# Substitutions in a minibinder against HypA

The target is the hydrogenase maturation factor HypA, from the Terrabacteria group.

Target sequence: MHEMGITQGILDASFEAAEAAGAKRIIDIRISVGELTEVVDFALQFAFEALTPGTLAEGATLTVNHVSARSHCNACGEDYEHDRFQMVCPRCDGFDVSLLQGRELQIDSIETEDDVEDDVPSPETAQE

Starting binder sequence: QSPLEIYERAKRLALRLGIEFEERERPPVAATLEPDPDGEYNVYTLFYREGRRIIADPVDIPKSAQ

In silico complex, binder last:
């Protein structure tokens, strides 16, 4: 499944970052998904729930920030929002357009549970 | 490739190309390099620890410049 591979990639990067930061658990992963990726949100969430048990992200949430498609018309200078079916500048019908956003598939942030203990003294102060 | 090597490469390329590169006081805790097979860019993602959050800072570097 397309979304299964995407979700696995997101989790792999998140695990690497969280492990490198010394984190105990991942609580939430926030990502940006552009409209032109055609990623189905329900399928992404389903894959996330299927892939997280037994990992650092068990029980975590996946928060998806949807990014609309926006383009710049090089002929008339207009910036405009559009869907995946818009082939031309809506103002001048020109084809000389440049995509500004809408293909994002990236991690924005990871919320972790810190695994650094308080400054409680170690066994030296346990006194037995 | 170590996270520091990835960071330094992204920084050097961004500086050379005039791409905005946000330097933070601390180095990233992790860094990844992901080619975009359908696009014109390689995406360097720099991960910074900020309390309970790890902030991901993507830097898109044109493949033609590498």
């Amino acid at each position: 499944m397309h979304e299964m591979g995407i979700t696995q990639g997101i989790l792999d990067a998140s695990f690497e970052a969280a492990e490198a930061a010394g984190a105990k658990r991942i609580i939430d992963i926030r990502i940006s998904v552009g409209e032109l990726t055609e990623v189905v949100d329900f399928a992404l969430q389903f894959a996330f729930e299927a892939l997280t048990p037994g990992t650092l992200a068990e029980g975590a949430t996946l928060t998806v920030n949807h990014v609309s498609a926006r383009s710049h018309c090089n002929a008339c200078g207009e910036d405009y929002e559009h869907d995946r079916f818009q082939m031309v500048c809506p103002r001048c019908d020109g084809f000389d357009v440049s995509l500004l956003q809408g293909r994002e598939l990236q991690i924005d942030s990871i919320e972790t549970e810190d695994d650094v203990e308080d400054d409680v003294p170690s066994p030296e102060t346990a006194q037995e | 490739q170590s996270p520091l090597e990835i960071y330094e490469r992204a920084k050097r390329l961004a500086l050379r190309l005039g791409i905005e590169f946000e330097e933070r006081e601390r180095p990233p805790v992790a860094a990844t390099l992901e080619p975009d097979p359908d696009g014109e860019y390689n995406v360097y993602t720099l991960f910074y620890r900020e309390g309970r959050r790890i902030i991901a800072d993507p830097v898109d570097i044109p493949k033609s410049a590498q």

Every structure described here, and every gain, loss or tie, is a computed estimate rather than a measurement.

## 1. R53Y

Problem: Arg53, on the binder's third strand, only grazes target Ser109, Ile110 and Glu111. What does R53Y do?

Solution: The variant ranks far worse than the starting design, which remains the baseline. No reliable complex is predicted, and arginine's light contacts do not explain so large a loss.

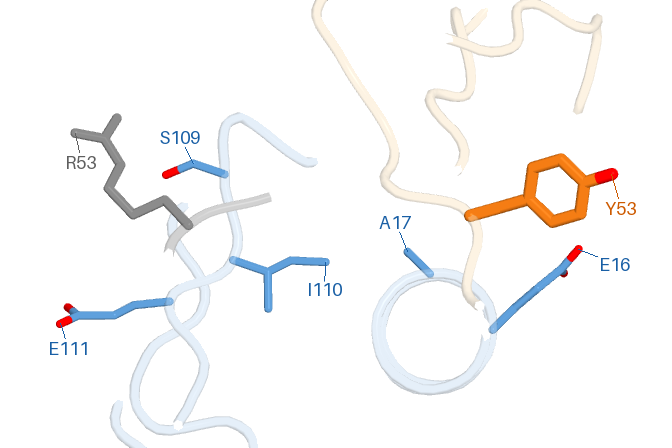
R53Y overlaid on the baseline pose, with the old side chain gray, the new one orange, and target residues including Ser109, Ile110 and Glu111 blue. These views use one predicted model apiece and draw its polar contacts as dashes; the discussion ignores those that don't recur across predictions.

## 2. R52K and R53Y

Problem: Binder loop residue Arg52 hydrogen-bonds through its backbone to target Thr112, while its neighbour Arg53 brushes the same target strand. What happens when R52K accompanies R53Y?

Solution: The pair ranks far worse than the baseline, and the binder cannot be placed with confidence. Since R53Y does this alone, the effect of the lysine is unknown.

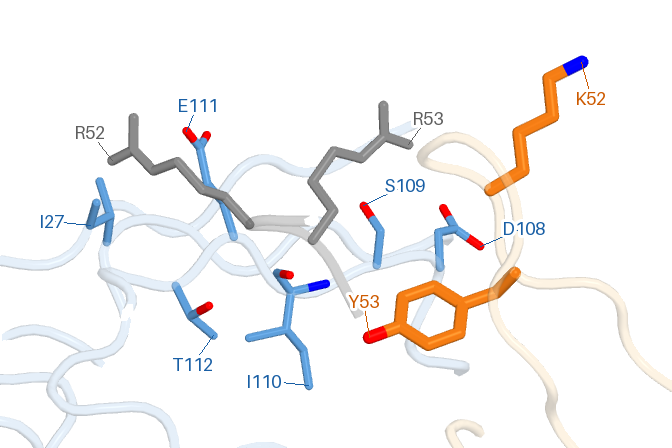
R52K and R53Y overlaid on the baseline pose, beside target Asp108 through Thr112.

## 3. A56T

Problem: Ala56, on the binder's third strand, rests against target Ile107 and Asp108 and pairs with the Asp108 backbone. How does the larger, more polar A56T fare?

Solution: It ranks about the same and is not kept. Thr56 retains the pairing and adds hydrogen bonds to the backbones of both target residues, while binder Ile54 gains contact with target Ile110. The new bonds may only repay the cost of taking a hydroxyl out of water.

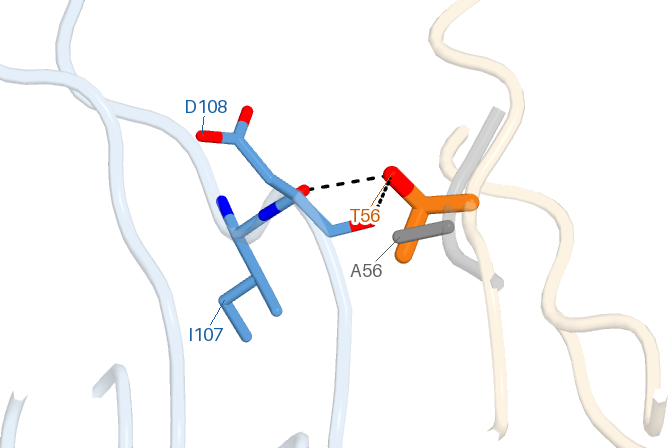
A56T beside target Ile107 and Asp108.

## 4. R49K

Problem: Arg49, on the binder's second strand, lies against target Ala21, hydrogen-bonds to its backbone and forms a salt bridge with target Asp114. Does R49K, which keeps the charge, matter?

Solution: This variant ranks better and becomes the baseline. Lys49 keeps both Ala21 interactions but loses the salt bridge, and binder Ile54 now meets target Ile110. That contact also appears with A56T without benefit, so the contacts leave the gain unexplained.

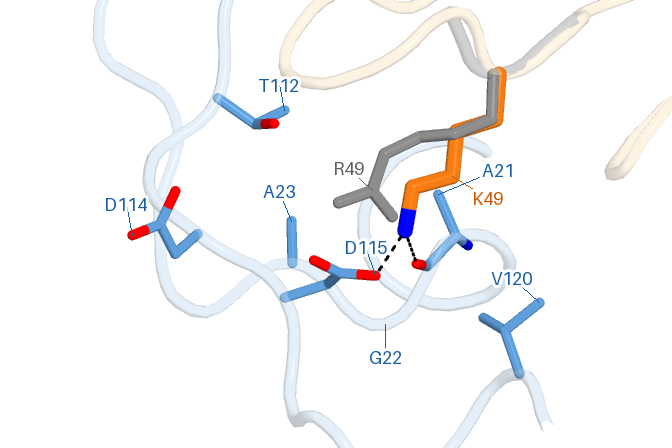
R49K among target residues including Ala21, Asp114 and Asp115.

## 5. R53M

Problem: In the new baseline, binder Arg53 touches target Ser109 and forms a salt bridge with target Glu111, but sits near the like charge of target Arg30. What follows from the uncharged R53M?

Solution: Methionine ranks far worse, yields no dependable complex and is dropped. Tyrosine and methionine both remove the positive charge, suggesting that attraction to Glu111 outweighs any repulsion from Arg30.

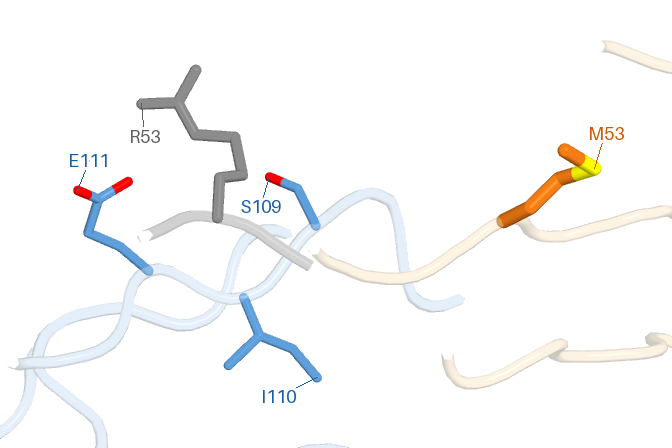
R53M overlaid on the baseline pose, with target Ser109, Ile110 and Glu111.

## 6. A30S

Problem: Ala30, on the binder's first strand, sits against Ala17 in a target helix. What comes of adding a hydroxyl with A30S?

Solution: Serine ranks better and is carried forward. It touches the same Ala17, so no new contact accounts for the result. A small polar group may simply suit this spot.

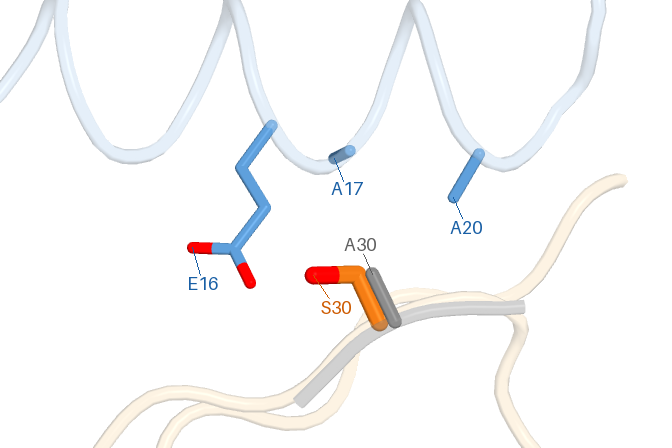
A30S facing target Glu16, Ala17 and Ala20.

## 7. S30V and T32N

Problem: On the binder's first strand, Ser30 contacts target Ala17, and Thr32 skims target Ala13 and Glu16. How do S30V and T32N fare together?

Solution: They rank worse, so the baseline stands. Val30 reaches target Glu16 as well as Ala17, while Asn32 remains at the margin. A branched hydrocarbon may sit poorly beside the glutamate, or asparagine may support the strand less well than threonine; this variant cannot separate the two.

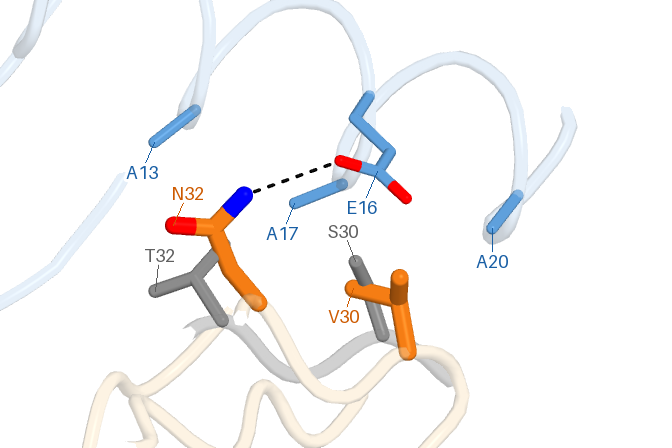
S30V and T32N along target Ala13, Glu16, Ala17 and Ala20.

## 8. I55K and A56Y

Problem: On the binder's third strand, Ile55 lightly contacts target Asp108 and Ser109, and Ala56 lies against target Ile107 and Asp108. What do I55K and A56Y bring?

Solution: The combination ranks far worse and is set aside. Lys55 stays peripheral. Tyr56 keeps the backbone pairing, extends to target Ala17 and Ser109, and hydrogen-bonds to the backbone of target Ala13. Binder Arg53 also gains contacts, including a salt bridge with target Asp28. However, binder Val29, Ser30 and Phe47 lose touch with target Ala20, Ala17 and Ile107, respectively. The bulky ring may wedge the surfaces apart, though the lysine could contribute to the loss.

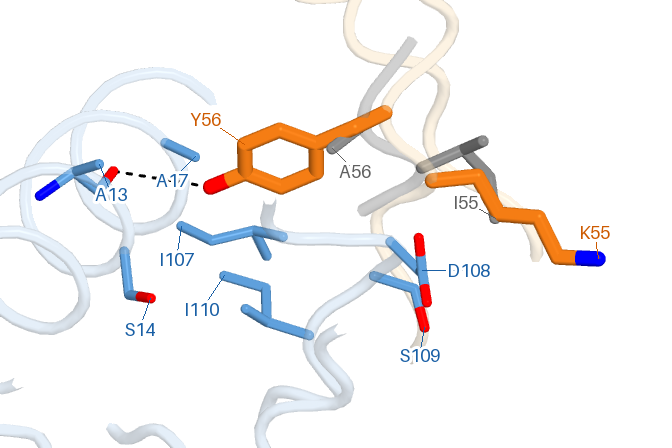
I55K and A56Y with target residues including Ala13, Ala17, Ile107 and Asp108.

## 9. V29I

Problem: Val29, on the binder's first strand, leans on Ala20 of the target helix. Does the extra carbon of V29I change anything?

Solution: The variant ranks level with the baseline, and valine stays. Ile29 touches target Ala21 as well as Ala20, but the added surface apparently counts for little.

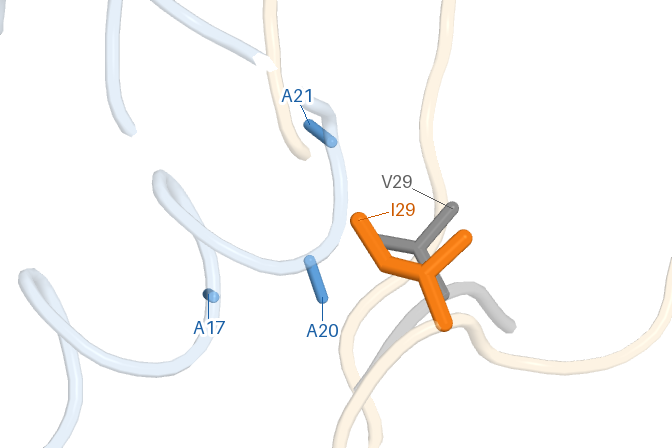
V29I next to target Ala17, Ala20 and Ala21.

## 10. S30D and R52E

Problem: Binder Ser30 meets target Ala17, and the backbone of binder Arg52 bonds to target Thr112. What if S30D and R52E make both positions acidic?

Solution: The result ranks far worse, with no trustworthy binding arrangement, and neither substitution is kept. Added negative charge may be unwelcome on this acidic target, but the pair alone cannot show which position matters.

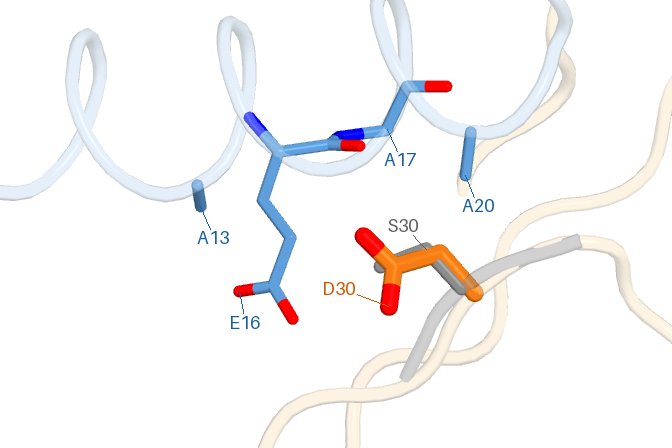
S30D overlaid on the baseline pose, near target Ala13, Glu16, Ala17 and Ala20.

## 11. R52E

Problem: Binder Arg52 holds target Thr112 through backbone atoms, which glutamate also has. How does R52E rank alone?

Solution: It too ranks far worse and is discarded. The binder again lacks a reliable placement, so R52E is sufficient for such a loss without S30D. A plausible cause is repulsion from nearby target carboxylates such as Glu111 and Asp114.

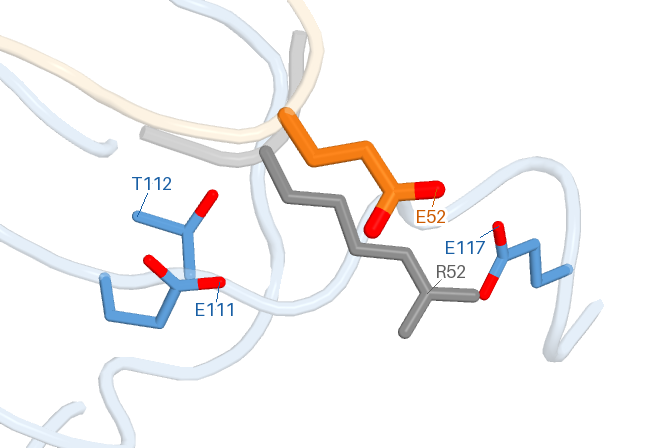
R52E overlaid on the baseline pose, with target Glu111, Thr112 and Glu117.

## 12. E20P

Problem: Glu20 lies in a binder loop and has no lasting contact with the target. What is the effect of restricting its backbone with E20P?

Solution: The ranking is essentially unchanged, and the baseline keeps glutamate. Pro20 also stays clear of the target, and the loop seems to tolerate either residue.

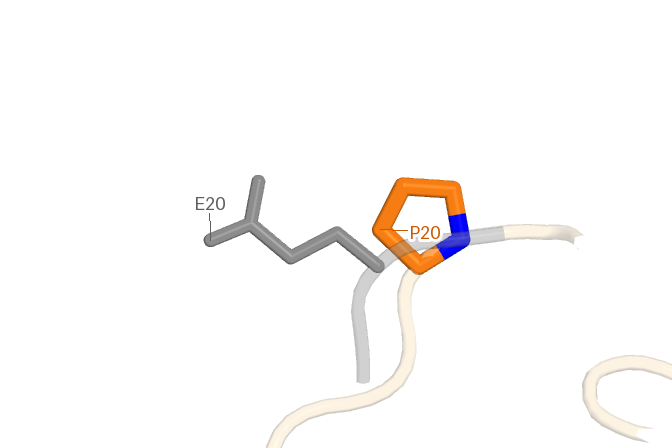
E20P, with no target residue near enough to draw.

## 13. F47Y

Problem: Phe47, on the binder's second strand, nestles against target Ala17, Ile107 and Ile110. How does this hydrophobic patch respond to F47Y?

Solution: Tyrosine ranks on a par with phenylalanine and is not adopted. It contacts the same three residues, which suggests that the shared ring does the work.

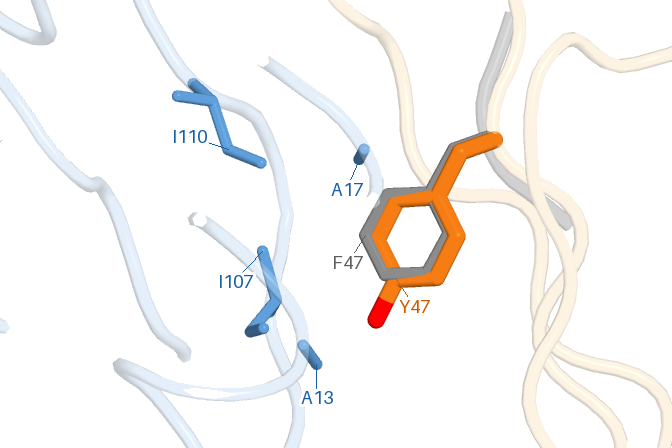
F47Y with target Ala13, Ala17, Ile107 and Ile110.

## 14. P58T

Problem: Pro58, on the binder's third strand, rests on target Gln106. What happens with P58T?

Solution: Threonine ranks better and joins the baseline. Its partner is still Gln106, so the explanation may lie within the binder: threonine favors strand geometry and restores the backbone NH that proline lacks.

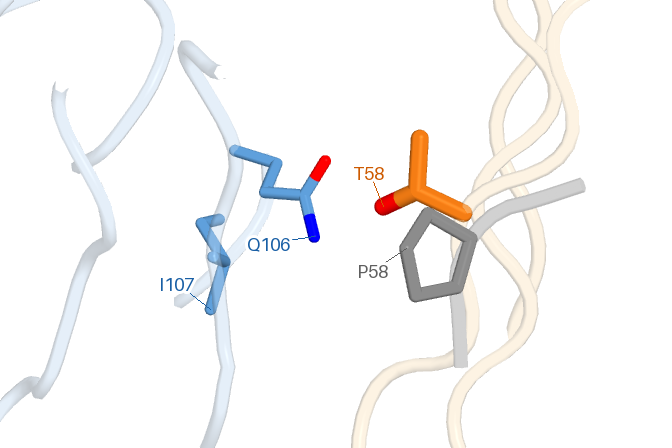
P58T beside target Gln106 and Ile107.

## 15. T32F and R52E

Problem: Binder Thr32 just reaches target Ala13 and Glu16, while binder Arg52 bonds to target Thr112. What results from combining the aromatic T32F with R52E?

Solution: This variant ranks far worse and is left behind, with no convincing complex predicted. R52E probably accounts for the loss. Phenylalanine does not rescue it, and its own effect remains unknown.

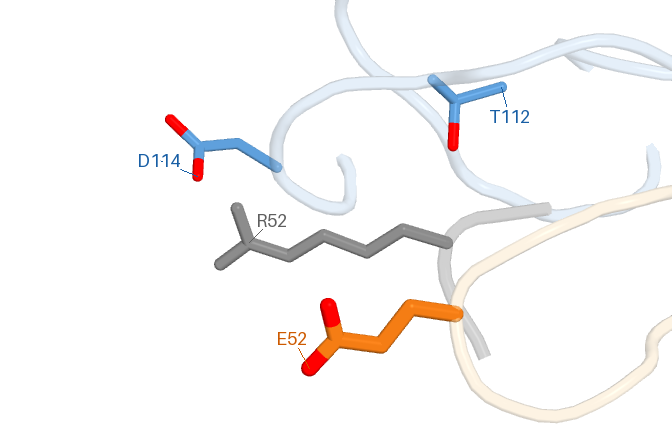
R52E overlaid on the baseline pose, near target Thr112 and Asp114.

## 16. L33V and P37L

Problem: Neither Leu33, on the binder's first strand, nor Pro37, in a binder loop, consistently contacts the target. Where do L33V and P37L leave the design?

Solution: It ranks better, and both substitutions are kept. Val33 stays out of the interface, but Leu37 settles against target Ile6, Thr37 and Leu105, and binder Asp38 gains a salt bridge with target Arg103. This extension of the interface points to P37L as the likelier contributor, although neither substitution is tested alone.

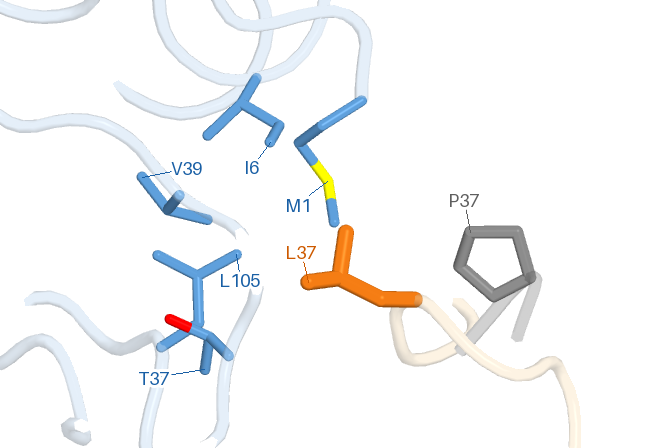
P37L with the earlier binder overlaid on the new pose, near target residues including Ile6, Thr37 and Leu105.

## What the predictions favor

The best design carries A30S, L33V, P37L, R49K and P58T. It ranks far better than the start, and its interface is predicted with confidence.

Final binder sequence: QSPLEIYERAKRLALRLGIEFEERERPPVSATVEPDLDGEYNVYTLFYKEGRRIIADTVDIPKSAQ

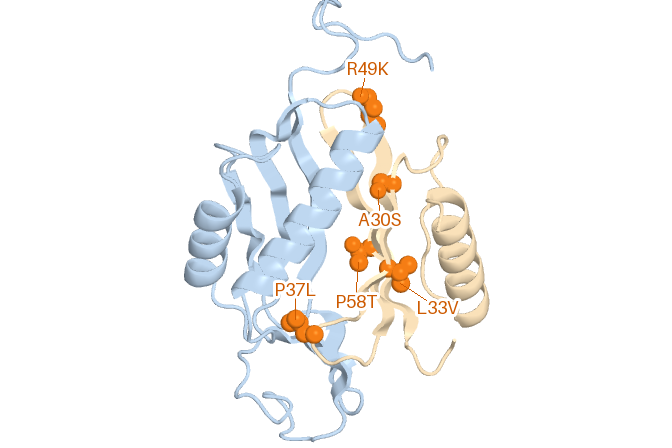
The whole final complex, with the target pale blue, the binder pale orange and the side chains that differ from the start as orange spheres.

The predictions favor a binder that pairs with the target's strand, joining the backbones of binder Arg52, Ile54 and Ala56 to target Thr112, Ile110 and Asp108. Hydrophobic side chains at binder positions 47 and 54 span that strand and the alanine-rich helix beside it, with phenylalanine or tyrosine serving at 47. Small residues suit binder position 56, serine is preferred at 30, and threonine outranks proline at 58. Leucine at 37, introduced together with valine at 33, reaches a further, largely hydrophobic patch.

Positive charge is favored near the target's acidic residues: the binder does best with arginine at 52 and 53 and lysine at 49, which forms a salt bridge with target Asp115 in the final model. The binder changes to avoid, on these predictions, are glutamate at 52, uncharged replacements at 53, tyrosine at 56 together with lysine at 55, and valine at 30 together with asparagine at 32.